The binder covered a mostly helical surface of a PadR family transcriptional regulator, where exposed aromatic side chains lay beside a proline-containing loop and strands bearing arginines. All structures and binding changes described here were predicted by computation, and none was observed in an experiment.

Target sequence: MVLGTARKPVPELSRGVVEHCVLSLVRDEPSYAFEIVRVLGSRGLVTSEGTIYPLLARLRRDGLVSTIWRESDAGPPRRYYRITTAGRQILDTFVADWASFRDAVDALLPAATLNEVQ

The starting design was an 86-residue minibinder that met this surface mainly through its second and third helices: SKEEELLDIFKEIIYIGVNVFAKLLKYYKENKDKVSKEAIEKEIEKYAEKFASHLLAVAEVYKSDKADKLIKELFDYLDYYLGLLD

Predicted starting complex, target first:
Amino acid sequence: MVLGTARKPVPELSRGVVEHCVLSLVRDEPSYAFEIVRVLGSRGLVTSEGTIYPLLARLRRDGLVSTIWRESDAGPPRRYYRITTAGRQILDTFVADWASFRDAVDALLPAATLNEVQ
Amino acid sequence: SKEEELLDIFKEIIYIGVNVFAKLLKYYKENKDKVSKEAIEKEIEKYAEKFASHLLAVAEVYKSDKADKLIKELFDYLDYYLGLLD
């Protein structure tokens, strides 16, 4: 059955996409919540309606990120998020899975213009 | 200016929200056997989502250093109070 081999769960992958983007954003250098929100928002991935804090809390509870407190010039200490070894392993798996998913979808969609939304 | 007046009003509304976070955290710590951590997290997330929406809208409209610094400080407060639940 050829059709049965393309059964990656699209809703499952879609639900986790932003979480893995956040892991990627804190992979090489730690970052803080506002910076993460700005980067995601500039690409249309996360609305300012507040999905970042539950997402960050979940990543921390799952051991995929850790936190470092640094002093700031004004206001309270700033919390930075850094990827863990477990988080990096999860991110690497997702990147490979995403490439396979993207290629499968692209093979079935008729136009490259769907990938260049302005 | 009118932009400074709007930012002052927005700052007051956001600090009211930060005070709500502090009260929710206090309520949770005093009532752990009556209210779940998840219920308090949901209430804080509700306010954080609303304030993040308003903060980003302000940053997009005014594109000023004052707006950016205020927004960064308020995110730091939000993140600090959410971190106290962890």

Each variant was made by changing binder residues in the running best.

## Variant 1: positions 45 and 72

Glu45Ser/Lys72Glu was computed to be favorable. On helix 3, Lys72 had touched only the target's Phe34. Glutamate kept that contact, packed against and hydrogen-bonded to target Tyr32, and formed a salt bridge with target Arg78. On helix 2, position 45 shifted from target Pro54 to Tyr53, while the binder's Ala48 and Leu56 lost their contacts.

Placing an acid beside an arginine was a plausible source of the gain, although neither change was made alone. Both were carried forward.

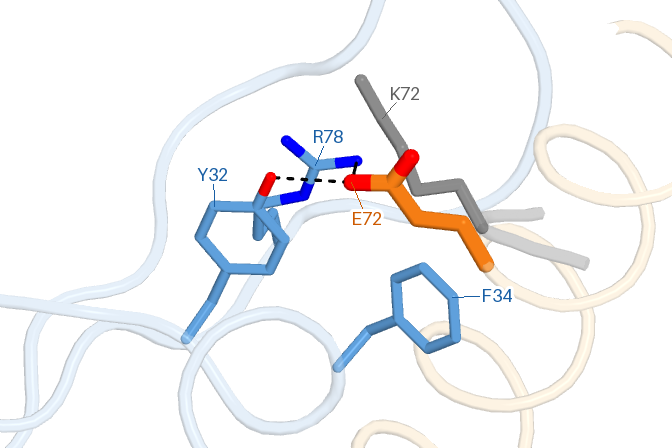
Lys72Glu beside target Tyr32, Phe34 and Arg78, with the old side chain in gray, the new one in orange and target residues in blue. Dashes in these pictures mark polar contacts in a single prediction; the text counts only contacts that most of the models share.

## Variant 2: positions 45 and 79

Ser45Phe/Asp79Ser gave a predicted loss. Asp79, on binder helix 3, had rested against target Tyr53, formed a salt bridge and a backbone hydrogen bond with Arg79, and hydrogen-bonded to Tyr81. Serine merely touched Arg79. The binder's Phe45 added a contact with target Pro54, so the missing polar network seemed the likelier cause.

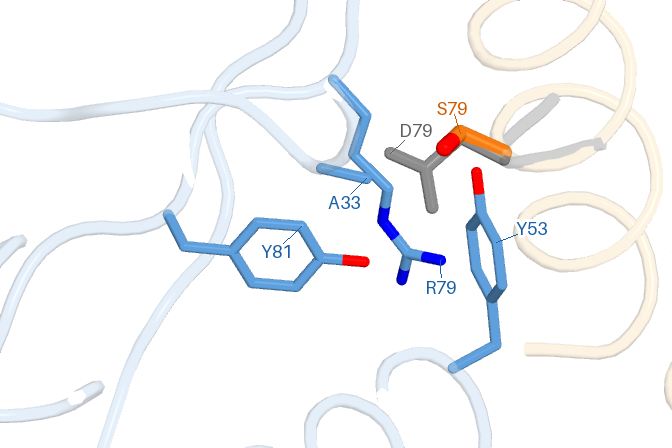
Asp79Ser with target Ala33, Tyr53, Arg79 and Tyr81.

## Variant 3: an amide at 79

Asp79Asn alone was computed to be strongly unfavorable. No reliable bound arrangement emerged, so the new contacts could not be read. Asparagine is about the size of aspartate but uncharged, which suggested that the negative charge facing target Arg79 mattered.

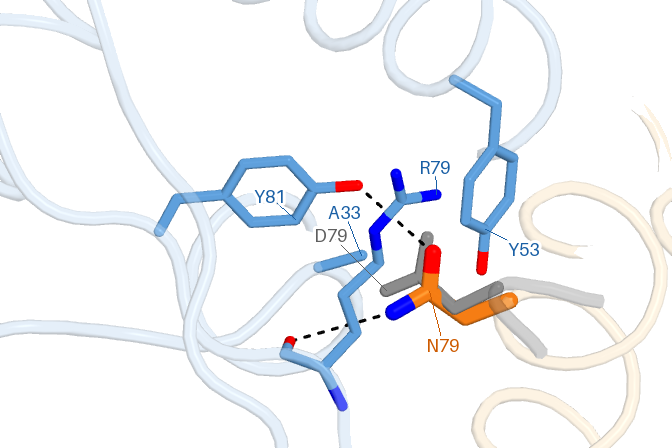
Asp79Asn near target Ala33, Tyr53, Arg79 and Tyr81.

## Variant 4: methionine at 56

Leu56Met left predicted binding essentially unchanged and was not kept. Neither side chain at this helix 2 position held a consistent contact with the target. The salt bridge from binder Asp79 to target Arg79 dropped out of the model, though the acid itself remained.

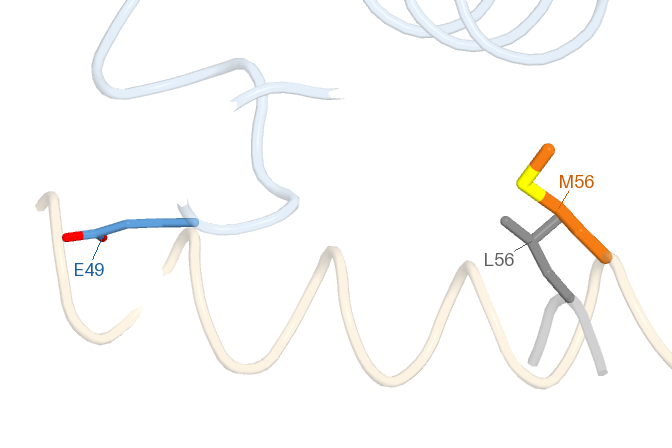
Leu56Met with the target's Glu49.

## Variant 5: phenylalanine at 45, lysine at 72

A predicted loss followed Ser45Phe/Glu72Lys. Phe45 touched target Tyr53, as serine had. Lysine at 72 retained the contact with target Phe34 but gave up those with Tyr32 and Arg78. Returning a positive charge to the arginine's neighborhood probably contributed, though the two changes were not separated.

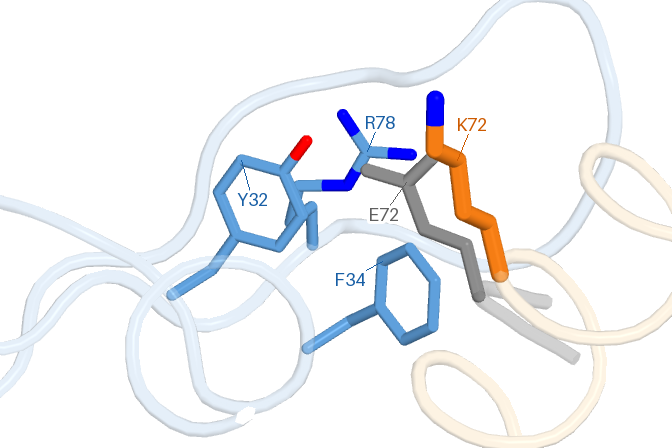
Glu72Lys alongside target Tyr32, Phe34 and Arg78.

## Variant 6: positions 10 and 72

Phe10Leu/Glu72Gln was computed to be roughly neutral, and the running best stood. Position 10, on helix 1, had no lasting target contact in either form. Glutamine lost the salt bridge but hydrogen-bonded to both Tyr32 and Arg78 of the target. Those bonds, or a new salt bridge between binder Asp68 and target Arg38, may have compensated.

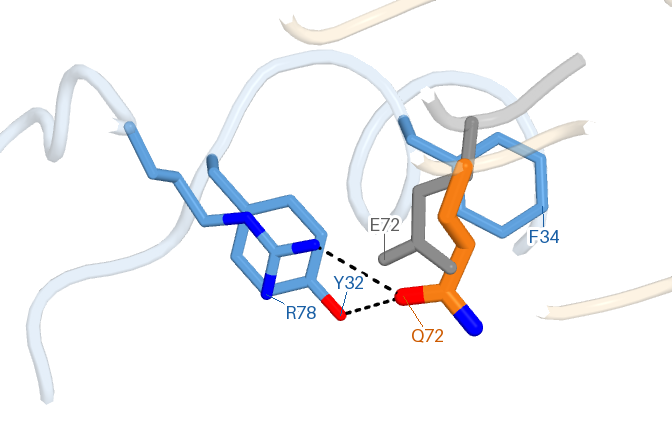
Glu72Gln with target Tyr32, Phe34 and Arg78.

## Variant 7: an aromatic ring at 72

Glu72Phe was computed to be unfavorable. The ring still lay against target Tyr32 and Phe34, but could supply neither the hydrogen bond to Tyr32 nor the salt bridge to Arg78. Despite its aromatic neighbors, this position appeared to need a polar partner for those groups.

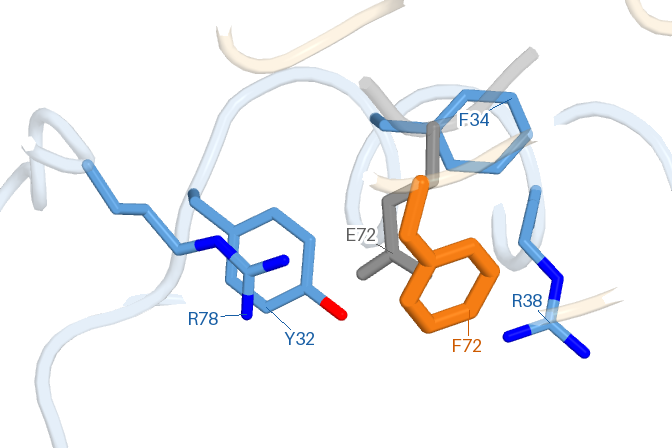
Glu72Phe among target Tyr32, Phe34, Arg38 and Arg78.

## Variant 8: two lysines

Ser45Lys/Glu72Lys produced a large predicted loss, and the binder could not be placed on the target with confidence. This variant differed from variant 5 only in having lysine instead of phenylalanine at 45, and it fared worse. Extra positive charge may have been poorly suited to a surface already rich in arginine.

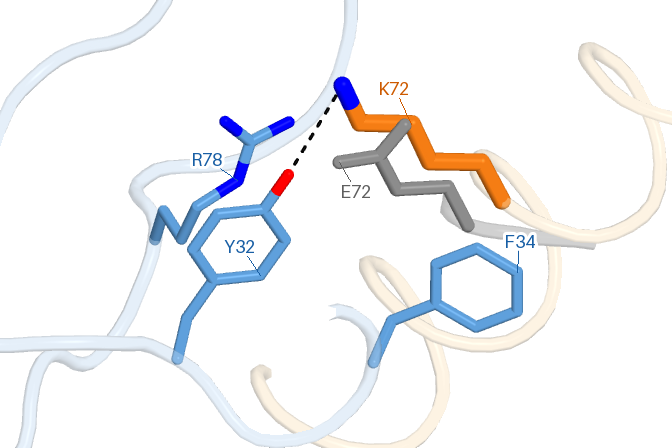
The Glu72Lys change with target Tyr32, Phe34 and Arg78.

## Variant 9: an acid at 75

Phe75Glu was computed to be strongly unfavorable. In the running best, this helix 3 phenylalanine nestled against target Phe34, Val37 and Tyr53. The variant yielded no trustworthy complex. Replacing the ring with a charge presumably sacrificed hydrophobic packing and added the cost of stripping water from an acid.

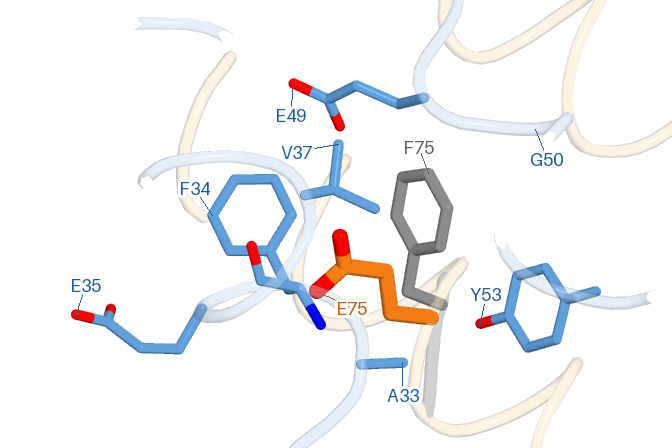
Phe75Glu laid onto the earlier design's pose, with target residues including Ala33, Phe34, Val37 and Tyr53.

## Variant 10: isoleucine at 78

Leu78Ile brought a large predicted gain and became part of the running best. Both side chains packed from helix 3 against target Tyr53, so the contacts did not explain the result. Isoleucine branches closer to the backbone and may simply have fitted the ring, or the surrounding binder, better.

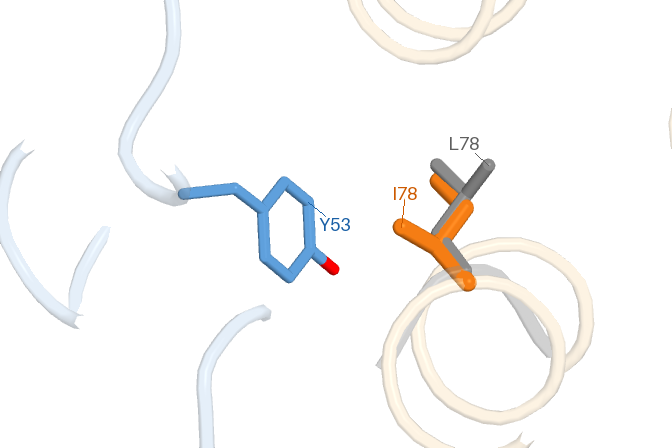
Leu78Ile beside target Tyr53.

## Variant 11: positions 7 and 78

With Leu7Met/Ile78Tyr came a large predicted loss. Position 7, on helix 1, made no regular target contact before or after, and Tyr78 still met target Tyr53. Other contacts shifted: binder Phe75 left target Ala33 and reached target Glu49, while binder Ser45 lost target Pro54. The bulky tyrosine may have displaced the helix, though an effect of Met7 could not be excluded.

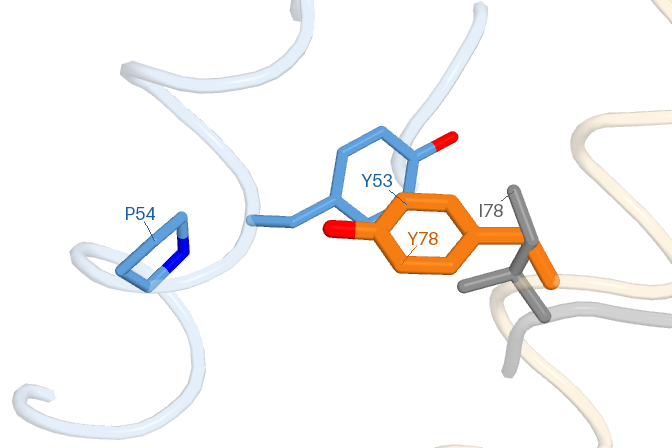
Ile78Tyr with target Tyr53 and Pro54.

## Variant 12: positions 52 and 58

Ala52Val/Val58Leu was computed to be favorable, and both changes were kept. Neither helix 2 position consistently touched the target before or after, leaving no direct explanation at the interface. The slightly larger hydrophobic side chains might have improved packing within the binder.

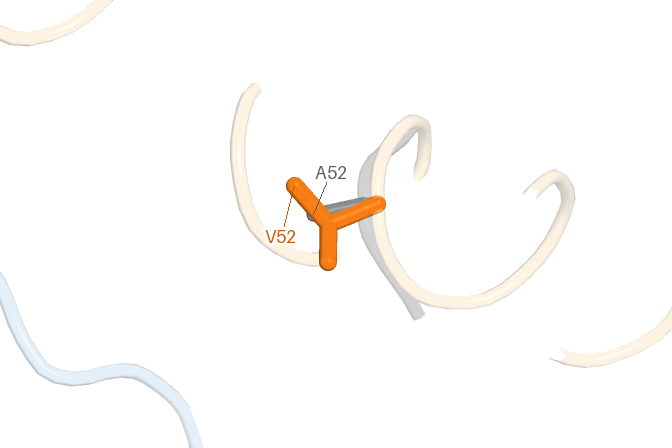
Ala52Val, with no target residue near enough to be drawn.

## Variant 13: positions 75 and 79

The predicted loss for Phe75Thr/Asp79Tyr was large, and no dependable binding geometry was found. The changes removed both the ring that had covered target Ala33, Phe34 and Val37 and the acid that had engaged target Arg79 and Tyr81. Given the earlier single changes at these positions, either could have been damaging.

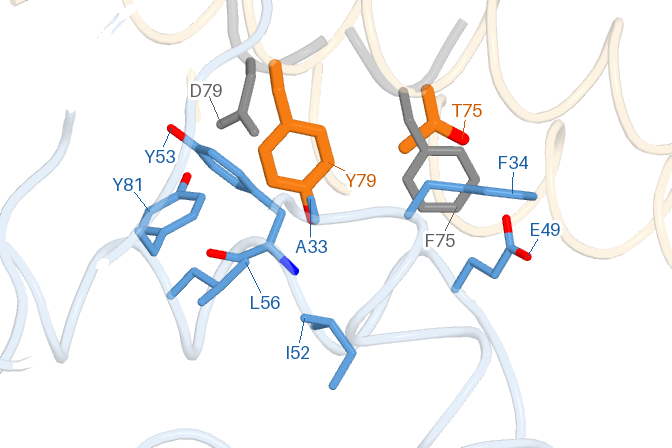
Phe75Thr and Asp79Tyr with target residues including Ala33, Phe34, Tyr53 and Tyr81.

## Variant 14: rings at 76 and 82

Asp76Trp/Leu82Phe, both on helix 3, was computed to be strongly unfavorable. Tryptophan spread along the target loop, adding Ser72, Ala74 and Gly75 and a hydrogen bond to the backbone of Pro76, but the salt bridge to target Arg78 disappeared. Phe82 reached target Ala57 as well as Tyr53.

Elsewhere, binder Ile71 lost target Phe34, and binder Lys37 came close to the like-charged target Arg60. The added surface contact apparently could not offset poorer charge pairing and disturbed packing.

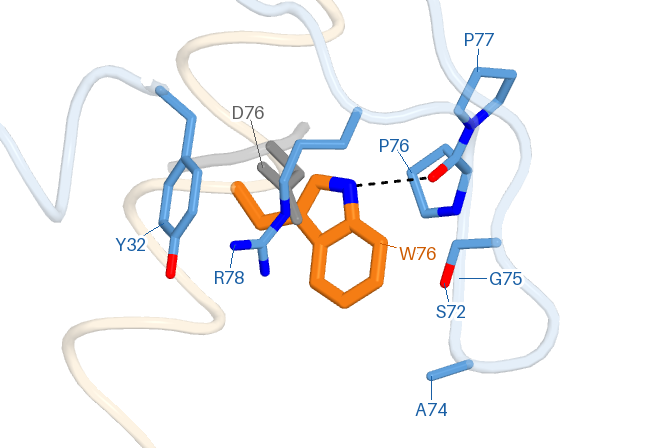
Asp76Trp with target residues including Ser72, Ala74, Gly75, Pro76 and Arg78.

## Variant 15: positions 41 and 48

Glu41Gln/Ala48Val led to a large predicted loss. On helix 2, position 41 only grazed the target in either form. Valine at 48 newly touched target Glu49, Gly50 and Tyr53, while the binder's Ser45 and Glu49 lost target Pro54 and Thr51, respectively. One possibility was that valine acted as a wedge where alanine had let the helices lie close.

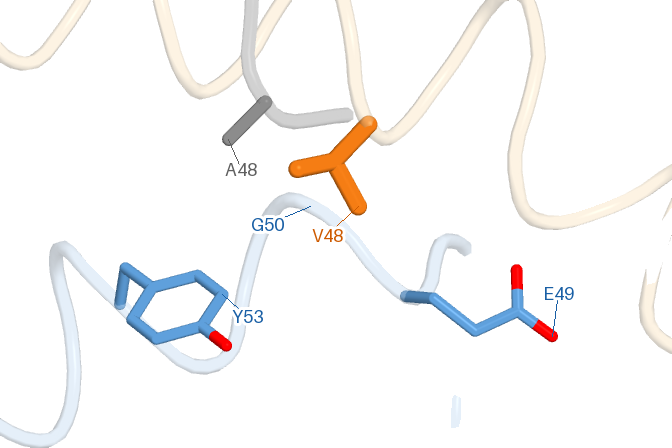
Ala48Val facing target Glu49, Gly50 and Tyr53.

## Variant 16: position 56 revisited

Leu56Met, now made in a running best carrying Val52, Leu58 and Ile78, was computed to be unfavorable. Leucine had no persistent target contact, whereas methionine reached the target's Met1. That did not explain the loss, but the contrast with variant 4 suggested that the effect of a change could depend on the surrounding design.

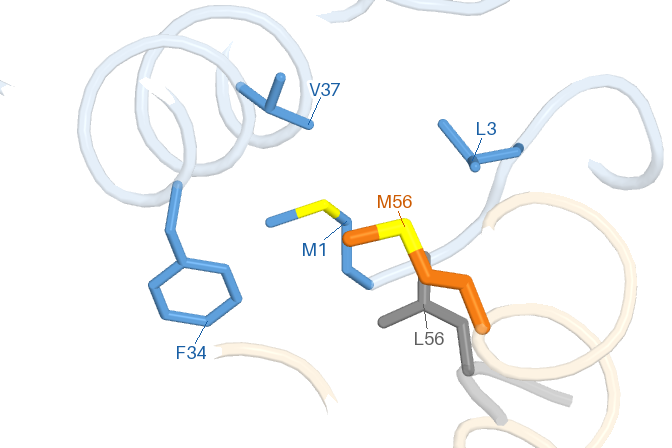
Leu56Met with target Met1, Leu3, Phe34 and Val37.

## Variant 17: phenylalanine at 45 alone

Ser45Phe by itself gave a predicted gain and was carried forward. Serine at this stage touched only target Pro54, while phenylalanine lay against both Tyr53 and Pro54, rings that make natural partners for an aromatic side chain. Binder Glu49 lost its contact with target Thr51. The result pointed to the accompanying changes as the trouble in variants 2 and 5, although those were built on an earlier design.

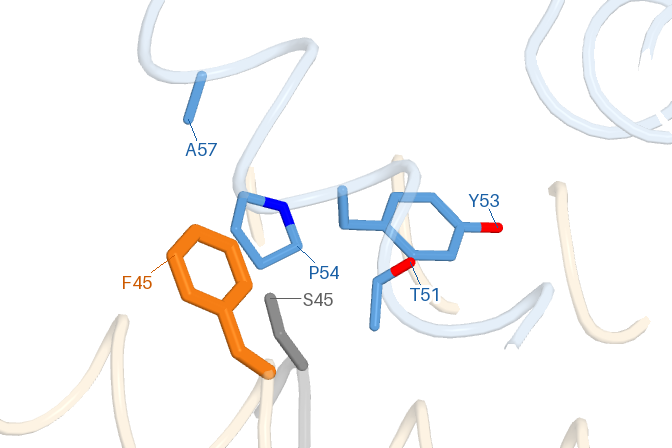
Ser45Phe beside target Thr51, Tyr53, Pro54 and Ala57.

## Variant 18: positions 6 and 79

Leu6Val/Asp79Ser was computed to be unfavorable. Neither residue at position 6, on helix 1, engaged the target consistently. Serine at 79 still touched target Arg79 but lost the salt bridge, along with the contacts to Tyr53 and Tyr81. As in variant 2, removing the aspartate was the more likely cause.

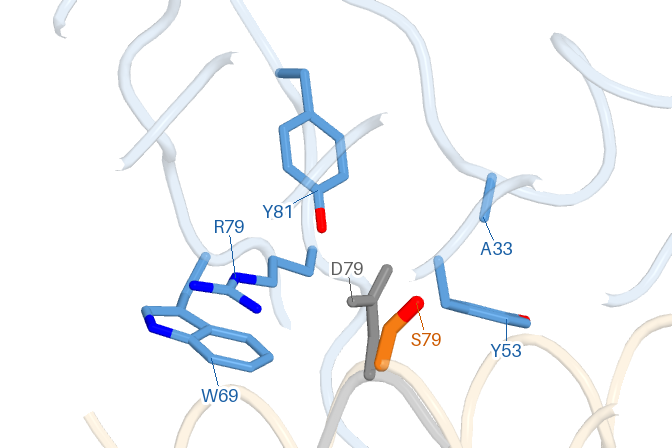
Asp79Ser with target Ala33, Tyr53, Trp69, Arg79 and Tyr81.

## Variant 19: rings at 48 and 75

Ala48Phe/Phe75Trp resulted in a large predicted loss, with the complex too uncertain to interpret. Binder Ala48 had only brushed target Tyr53, and Phe75 had fitted against target Ala33, Phe34, Val37 and Tyr53. Both replacements added bulk, so crowding at either site was plausible.

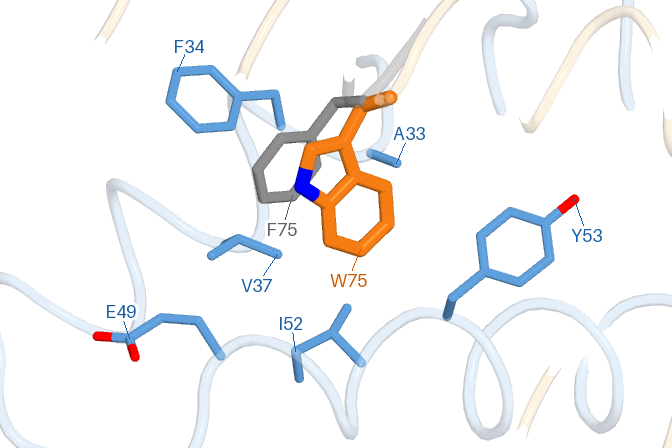
Phe75Trp with target residues including Ala33, Phe34, Val37 and Tyr53.

## What this target wants from a binder

The best design overall was variant 17, which carried Glu45Phe/Ala52Val/Val58Leu/Lys72Glu/Leu78Ile relative to the start. It showed a large predicted gain over the starting design, and its interface was modelled with confidence.

Final sequence: SKEEELLDIFKEIIYIGVNVFAKLLKYYKENKDKVSKEAIEKEIFKYAEKFVSHLLALAEVYKSDKADKLIEELFDYIDYYLGLLD

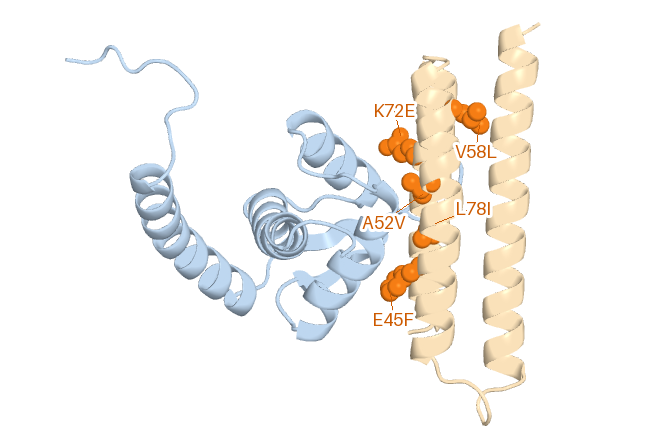
The final complex, with the target in pale blue, the binder in pale orange and side chains that differ from the start as orange spheres.

The predictions favored a closely fitted hydrophobic center. Binder Phe75 covered target Ala33, Phe34, Val37 and Tyr53, while binder Phe45, Ile78 and Leu82 gathered around that same tyrosine. Single changes supported phenylalanine at 45 and 75 and isoleucine at 78. The binder's Val52 and Leu58 were favored as a pair, with Val52 touching target Glu49 in the final model.

Around that center, the predictions favored acids facing the target's arginines. Binder Asp79 paired with target Arg79 and Tyr81, and every variant replacing it fared worse. Binder Glu72 engaged target Tyr32 and Arg78, with glutamine apparently tolerated. The binder's Asp76 also bridged to Arg78, and its Asp86, which was never varied, to target Arg60 and Arg79.

The computed losses argued against lysine or phenylalanine at binder position 72, an acid at 75, and removing the charge at 79. Less directly, because they came in pairs, they also warned against lysine at 45, anything larger than alanine at 48, and bigger rings at 75, 76, 78 or 82. On this surface, the predictions favored matching shape and charge over simply touching more of the target.